# A minibinder against an Acidihalobacter transglycosylase SLT domain

The target was a transglycosylase SLT domain-containing protein from Acidihalobacter, possibly a single domain of the full protein. The site combined its N-terminal segment, a largely hydrophobic helical face and a neighboring helix end bearing arginines.

Target sequence: MEHVPAQVLAGIARVEGGKPGTVRVDANGTRDFGIMQVNSVWLPRLYRRFGITRSALRDNVCANVLAASYVLSRDYRRYGDWWQAVEAYHAGYALGAGVQYATRVMRFAINHGFDASGQILLADAGD

Starting binder, 63 residues: MKKKTKKLVKKTKKNAKTPKEKVEVIAKYIKKNGKKNQIETAIVAASAISELGLYEDFKGKFK

Every structure and outcome here reflects a computer's prediction of the interface, and none was measured at the bench. Each step was made on the baseline, the best design up to that point.

## Binder helix 3 and its flanking contacts

Step 1 combined A46W and F62M in the binder. A46, in helix 3, had rested on target V65, and F62, in the C-terminal tail, on target C62, A63 and L66. The edited binder was predicted to bind far less strongly. It had no reliable pose, and the baseline stood. Tryptophan probably needed more room than the alanine site offered, while methionine gave up a flat packing surface.

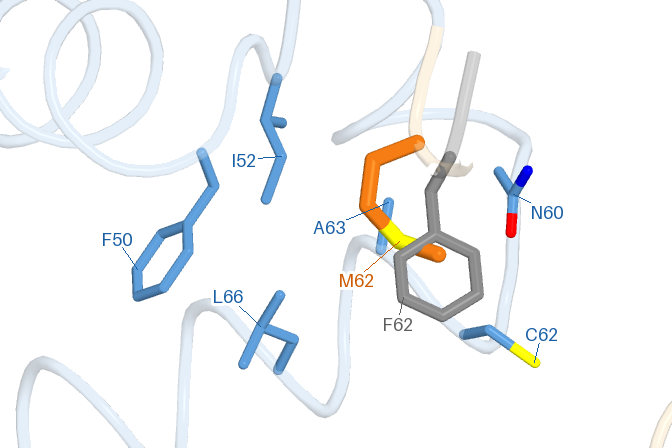
F62M near target C62, A63 and L66, with the old side chain gray, the new one orange and target residues blue. Dashes in these pictures mark polar contacts in a single prediction; some don't hold up in repeat predictions, and the text doesn't count them.

Step 2 made A42F and S50Q, both in helix 3. A42 had packed against target V61, C62 and V65, while S50 touched target V4 and hydrogen-bonded to its backbone. Predicted binding worsened sharply, with no dependable placement, and the pair was dropped. Both substitutions enlarged small residues and may have held the helix off the target.

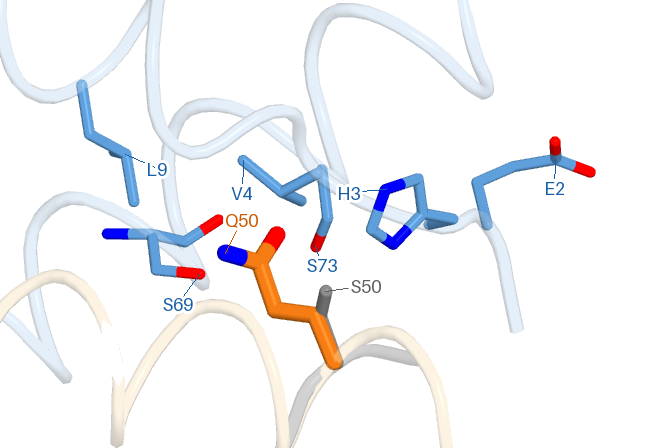
S50Q, laid onto the earlier design's pose, near target H3, V4 and L9.

Step 3 introduced I43L and S47A in the same helix. I43 had contacted target A6, L9, A10 and V65, and S47 had hydrogen-bonded to the backbone of target V4 and A6. The swaps left a much weaker binder in the prediction and were not kept. L43 lost target A6, which binder M1 picked up. A47 still touched A6 but had no hydroxyl for the backbone bonds, a plausible cost alongside the altered shape at 43.

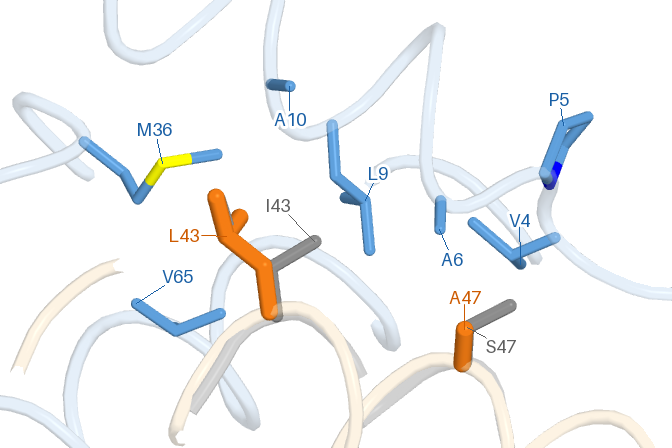
I43L and S47A beside target V4, A6, L9, A10 and V65.

Step 4 paired I30L in helix 2 with E51P in helix 3. I30 had leaned on target C62, and E51 had packed against and hydrogen-bonded to target H3. The variant showed a large computed loss in affinity, lacked a convincing pose and was set aside. Proline has no amide hydrogen to donate and may have distorted the helix end, though the leucine's share was unknown.

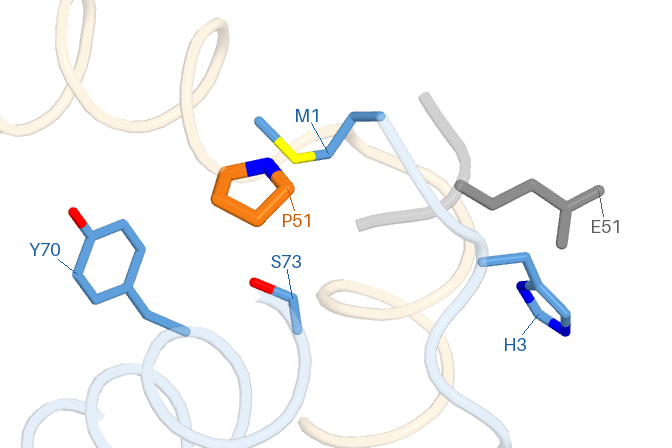
E51P, laid onto the earlier design's pose, near target M1 and H3.

Step 5 made Y55P and E56K in helix 4. Y55 had packed among target F50, L66, S69 and Y70 and hydrogen-bonded to the side chain and backbone of S69. E56 had formed a salt bridge with target R49. This binder was expected to bind far less strongly and was rejected. No clear pose emerged, plausibly because proline removed a well-connected ring while lysine set a positive charge beside an arginine.

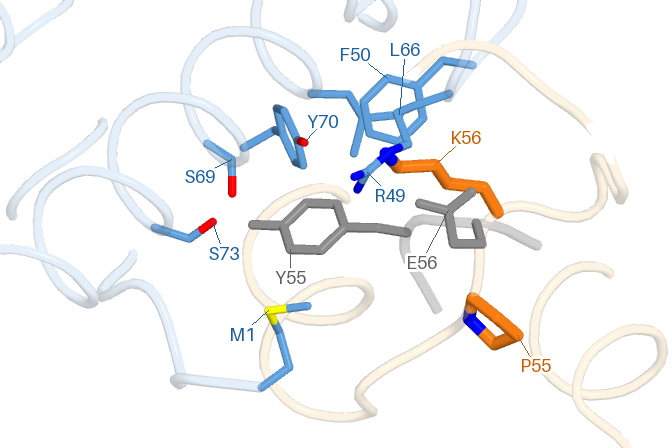
Y55P and E56K, laid onto the earlier design's pose, near target R49, F50, L66 and S69.

Step 6 combined K2S, in helix 1 where lysine had touched target Q7, with S47N at the serine bonded to the target's V4 and A6 backbone. Modelled binding worsened greatly, the placement was uncertain, and the baseline remained. Asparagine can donate hydrogen bonds, but its longer reach may not have suited a backbone so close.

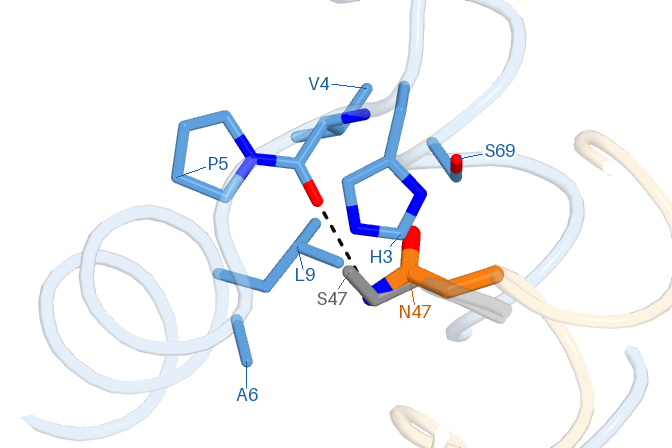
S47N near target V4, P5 and A6.

## Helix 4, the tail and the target's R49–F50 patch

Step 7 introduced Q38L and K59Y. Q38, in helix 3, had touched target V61. K59, in the tail, had packed on target R49 and F50 and hydrogen-bonded to the backbone of R48. The swaps gave a stronger predicted binder, which became the baseline. L38 kept the V61 contact with a nonpolar side chain. Y59 gave up the hydrogen bond but extended its packing to target G51. Better hydrophobic matching and the removal of a positive charge near arginines could both have helped, but neither substitution was tested alone.

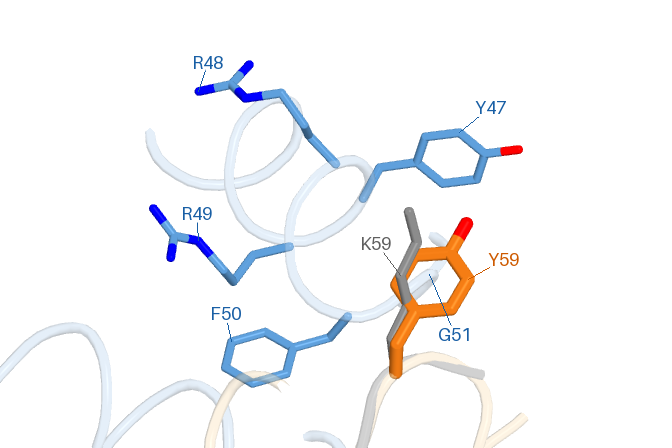
K59Y against target R48, R49, F50 and G51.

Step 8 made E56Y and F58L in helix 4. E56 had paired with target R49, while F58 only grazed target F50 and L66. The variant showed a predicted loss in affinity and was dropped. Y56 packed on R49 and L58 on L66, and binder K2 lost a hydrogen bond that the baseline made to the backbone of target G113. The added packing apparently did not repay the missing salt bridge.

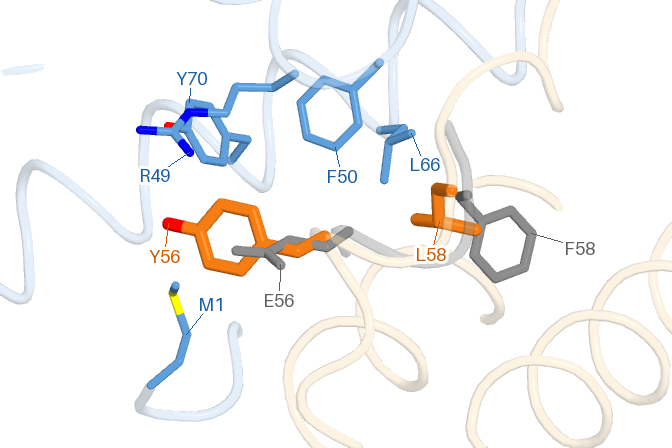
E56Y and F58L near target R49, F50 and L66.

Step 9 combined Y55L with Y59K. Y55 had filled the patch around target L66 and S69, and Y59 had covered target R49, F50 and G51. The binder was predicted to bind less strongly, so both tyrosines stayed. L55 touched target M1, F50 and L66 but lost Y70 and the bonds to S69. K59 regained the R48 backbone bond but lost G51, and binder A46 reached target L66. Leucine seemingly supplied only the hydrophobic part of tyrosine's role.

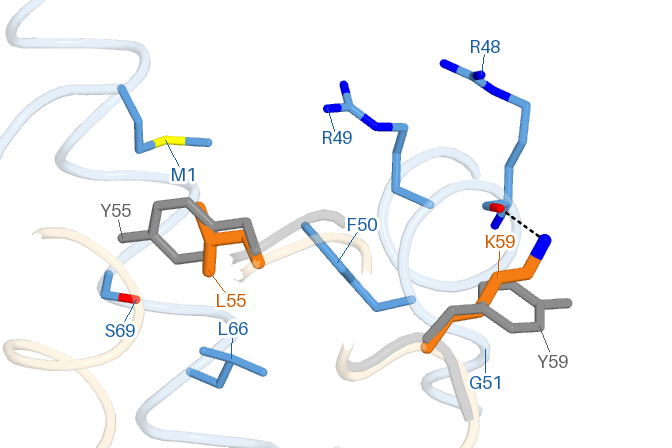
Y55L and Y59K among target R49, F50, L66 and S69.

## Around the target's N-terminal segment

Step 10 made S50A and K63E. S50 had hydrogen-bonded to the backbone of target V4, and the terminal K63 had bonded through its own backbone to target N60. Computed binding worsened steeply, and the pair was discarded. A50 still packed on V4 without the bond, E63 merely brushed target A56, and binder K2 lost its bond to target G113. Losing polar attachments on both sides of the site probably mattered.

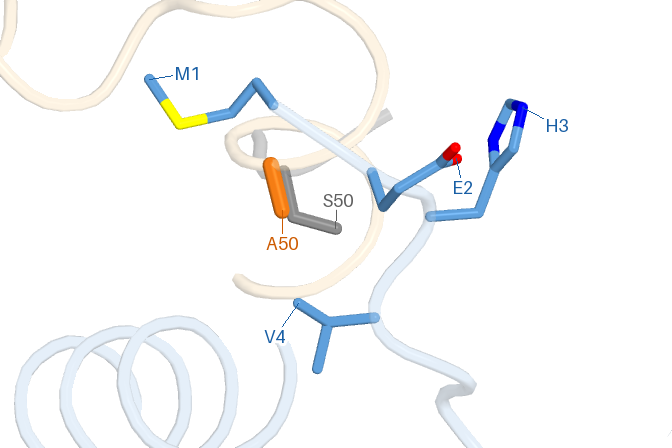
S50A beside target H3 and V4.

Step 11 paired G53Y with Y55P. G53, in the loop before helix 4, had only skimmed target M1, whereas Y55 had packed on target F50, L66 and Y70 and bonded to S69. The swaps left a far weaker binder in the model, with no settled pose, and were not retained. Besides removing the ring at 55, they may have strained a turn that relied on glycine's flexibility.

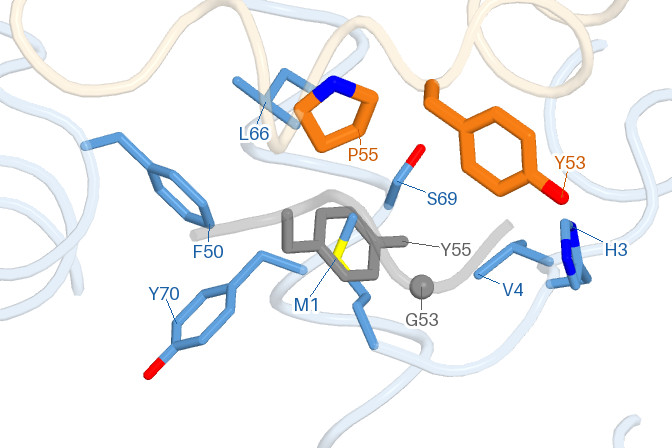
Y55P and G53Y near target M1, F50, L66 and S69.

Step 12 combined K2E and Y59K. K2 had touched target Q7 and bonded to the backbone of G113, while Y59 lay over target R49 to G51. The variant had a modelled loss in affinity, and the baseline held. E2 kept Q7 and hydrogen-bonded to target H3 and the A6 backbone. Binder E51 also bonded to H3, and binder A46 touched target L66. K59 again traded G51 for the R48 bond. The new bonds evidently did not offset the losses, which hinted that tyrosine at 59 was useful.

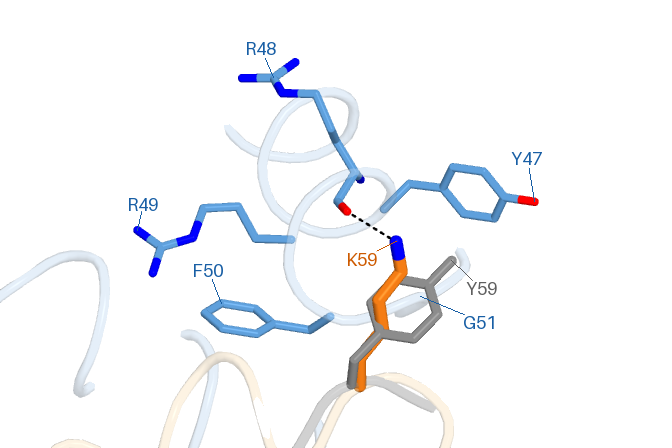
Y59K next to target R48, R49, F50 and G51.

Step 13 made M1F and E51D. Binder M1 had packed on target A6 and A10, and in this baseline E51 simply rested on target H3. The binder was expected to bind much less strongly and was set aside. F1 kept the same partners, and D51 even added a hydrogen bond to H3. The contacts did not explain the drop.

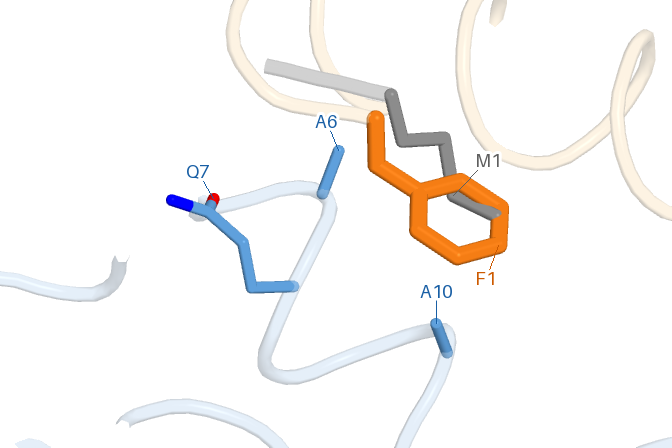
M1F beside target A6, Q7 and A10.

Step 14 introduced S47M and E51K, replacing the serine bonded to the target's V4 and A6 backbone and the glutamate against target H3. Predicted binding worsened drastically, without a trustworthy pose, so neither was kept. Methionine was bulkier and had no hydroxyl, and the charge reversal at 51 may have added to the damage.

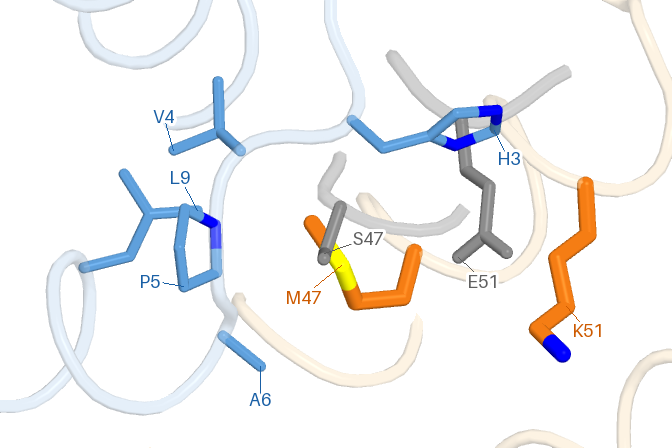
S47M and E51K near target H3, V4 and A6.

## The hydrophobic face around target I35, V65 and L66

Step 15 combined I43L and A46G. I43 had spanned target A6, L9, A10 and V65, and A46 had also touched V65. The swaps produced a far weaker predicted binder with no firm placement, and were dropped. Glycine removed a packing methyl group and probably loosened the helix, while leucine may have fitted less well than the β-branched isoleucine.

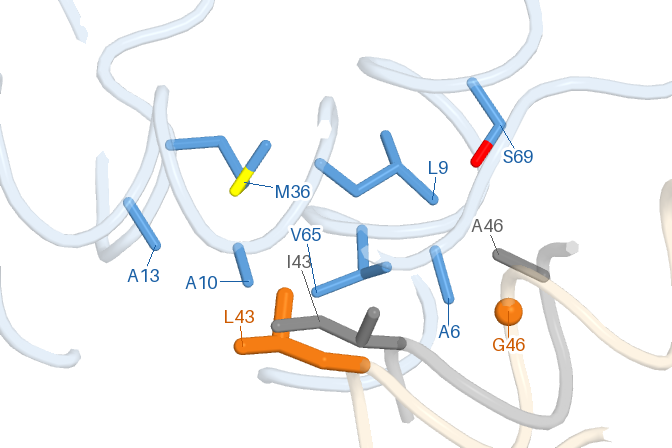
I43L and A46G near target A6, L9, A10 and V65.

Step 16 made A27I and I39V. A27, in helix 2, had no persistent target contact, and I39, in helix 3, had packed on target I35. The variant showed a computed gain in affinity and became the baseline. V39 still touched I35, and I27 still had no lasting partner on the target, so the contacts left the gain unexplained. Firmer packing within the binder or a closer seating of helix 3 were possibilities.

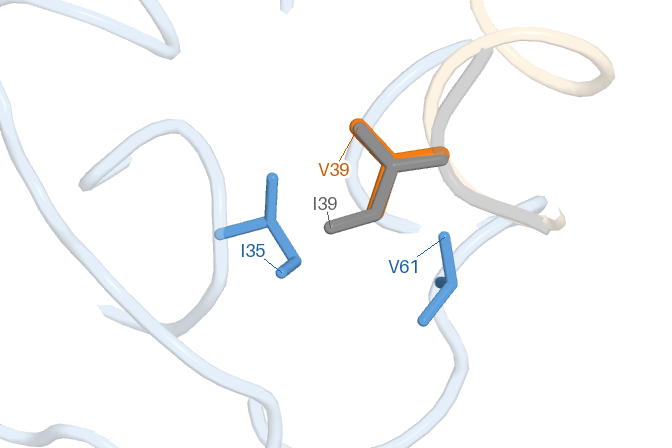
I39V near target I35 and V61.

Step 17 applied Y55L and Y59K to this baseline, where Y55 still packed around target L66 and bonded to S69, and Y59 covered target R49 to G51. The binder was again predicted to bind less strongly, and the tyrosines were retained. L55 gained target M1 but lost S69 and Y70, and K59 exchanged G51 for the R48 bond. Binder A42 picked up target V61, apparently too little to replace the aromatic contacts.

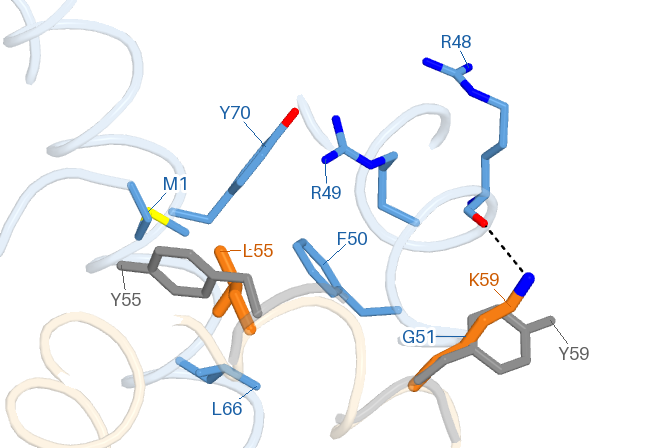
Y55L and Y59K near target R49, F50, L66 and Y70.

Step 18 paired Y55K with F62W. Y55 and F62 had both packed on target L66, with F62 also covering C62 and A63. Modelled binding worsened severely, no credible pose was found, and the baseline stayed. Lysine probably brought a charge into a largely nonpolar patch, and tryptophan may have been too large for the phenylalanine site.

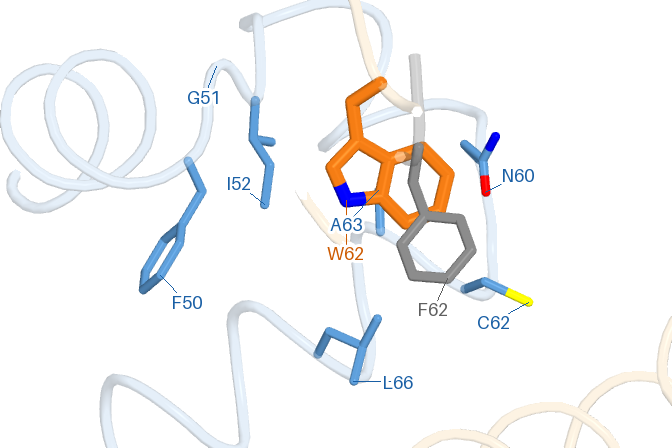
F62W near target C62, A63 and L66.

## The whole interface

The best design came from step 16 and carried A27I, Q38L, I39V and K59Y. It was predicted to bind far better than the starting binder, with a confidently modelled interface.

Final sequence: MKKKTKKLVKKTKKNAKTPKEKVEVIIKYIKKNGKKNLVETAIVAASAISELGLYEDFYGKFK

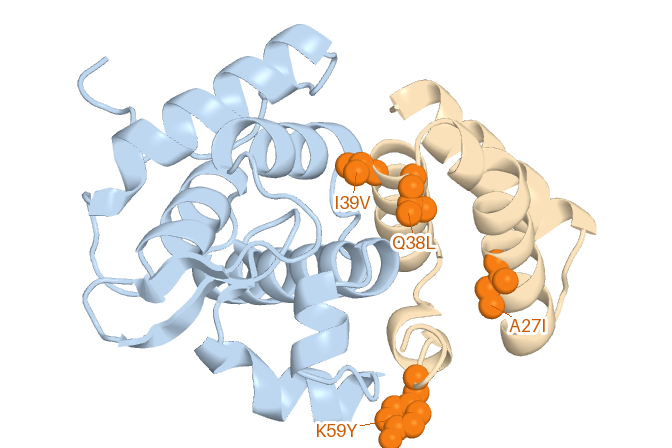
The final complex, with the target pale blue, the binder pale orange and side chains that differ from the start as orange spheres.

Because all substitutions came in pairs, preferences at single positions remained inferences. The predictions favored a close-fitting binder helix 3, with alanines at 42 and 46 against target V65 and isoleucine at 43 reaching target A6, L9 and A10. Serines at 47 and 50 supplied short hydrogen-bonding side chains for the target's N-terminal backbone, while leucine at 38 and valine at 39 met target V61 and I35.

Beyond that helix, the predictions favored tyrosine at 55, offering both a ring and a hydroxyl around target L66 and S69, and glutamate at 56 opposite target R49. They also favored tyrosine at 59 over target R49 to G51, and phenylalanine at 62 on target C62, A63 and L66. They argued against bulk at the small helix 3 positions, losing the serine hydroxyls, proline or glycine in the contact helices, and lysine near the target's arginines.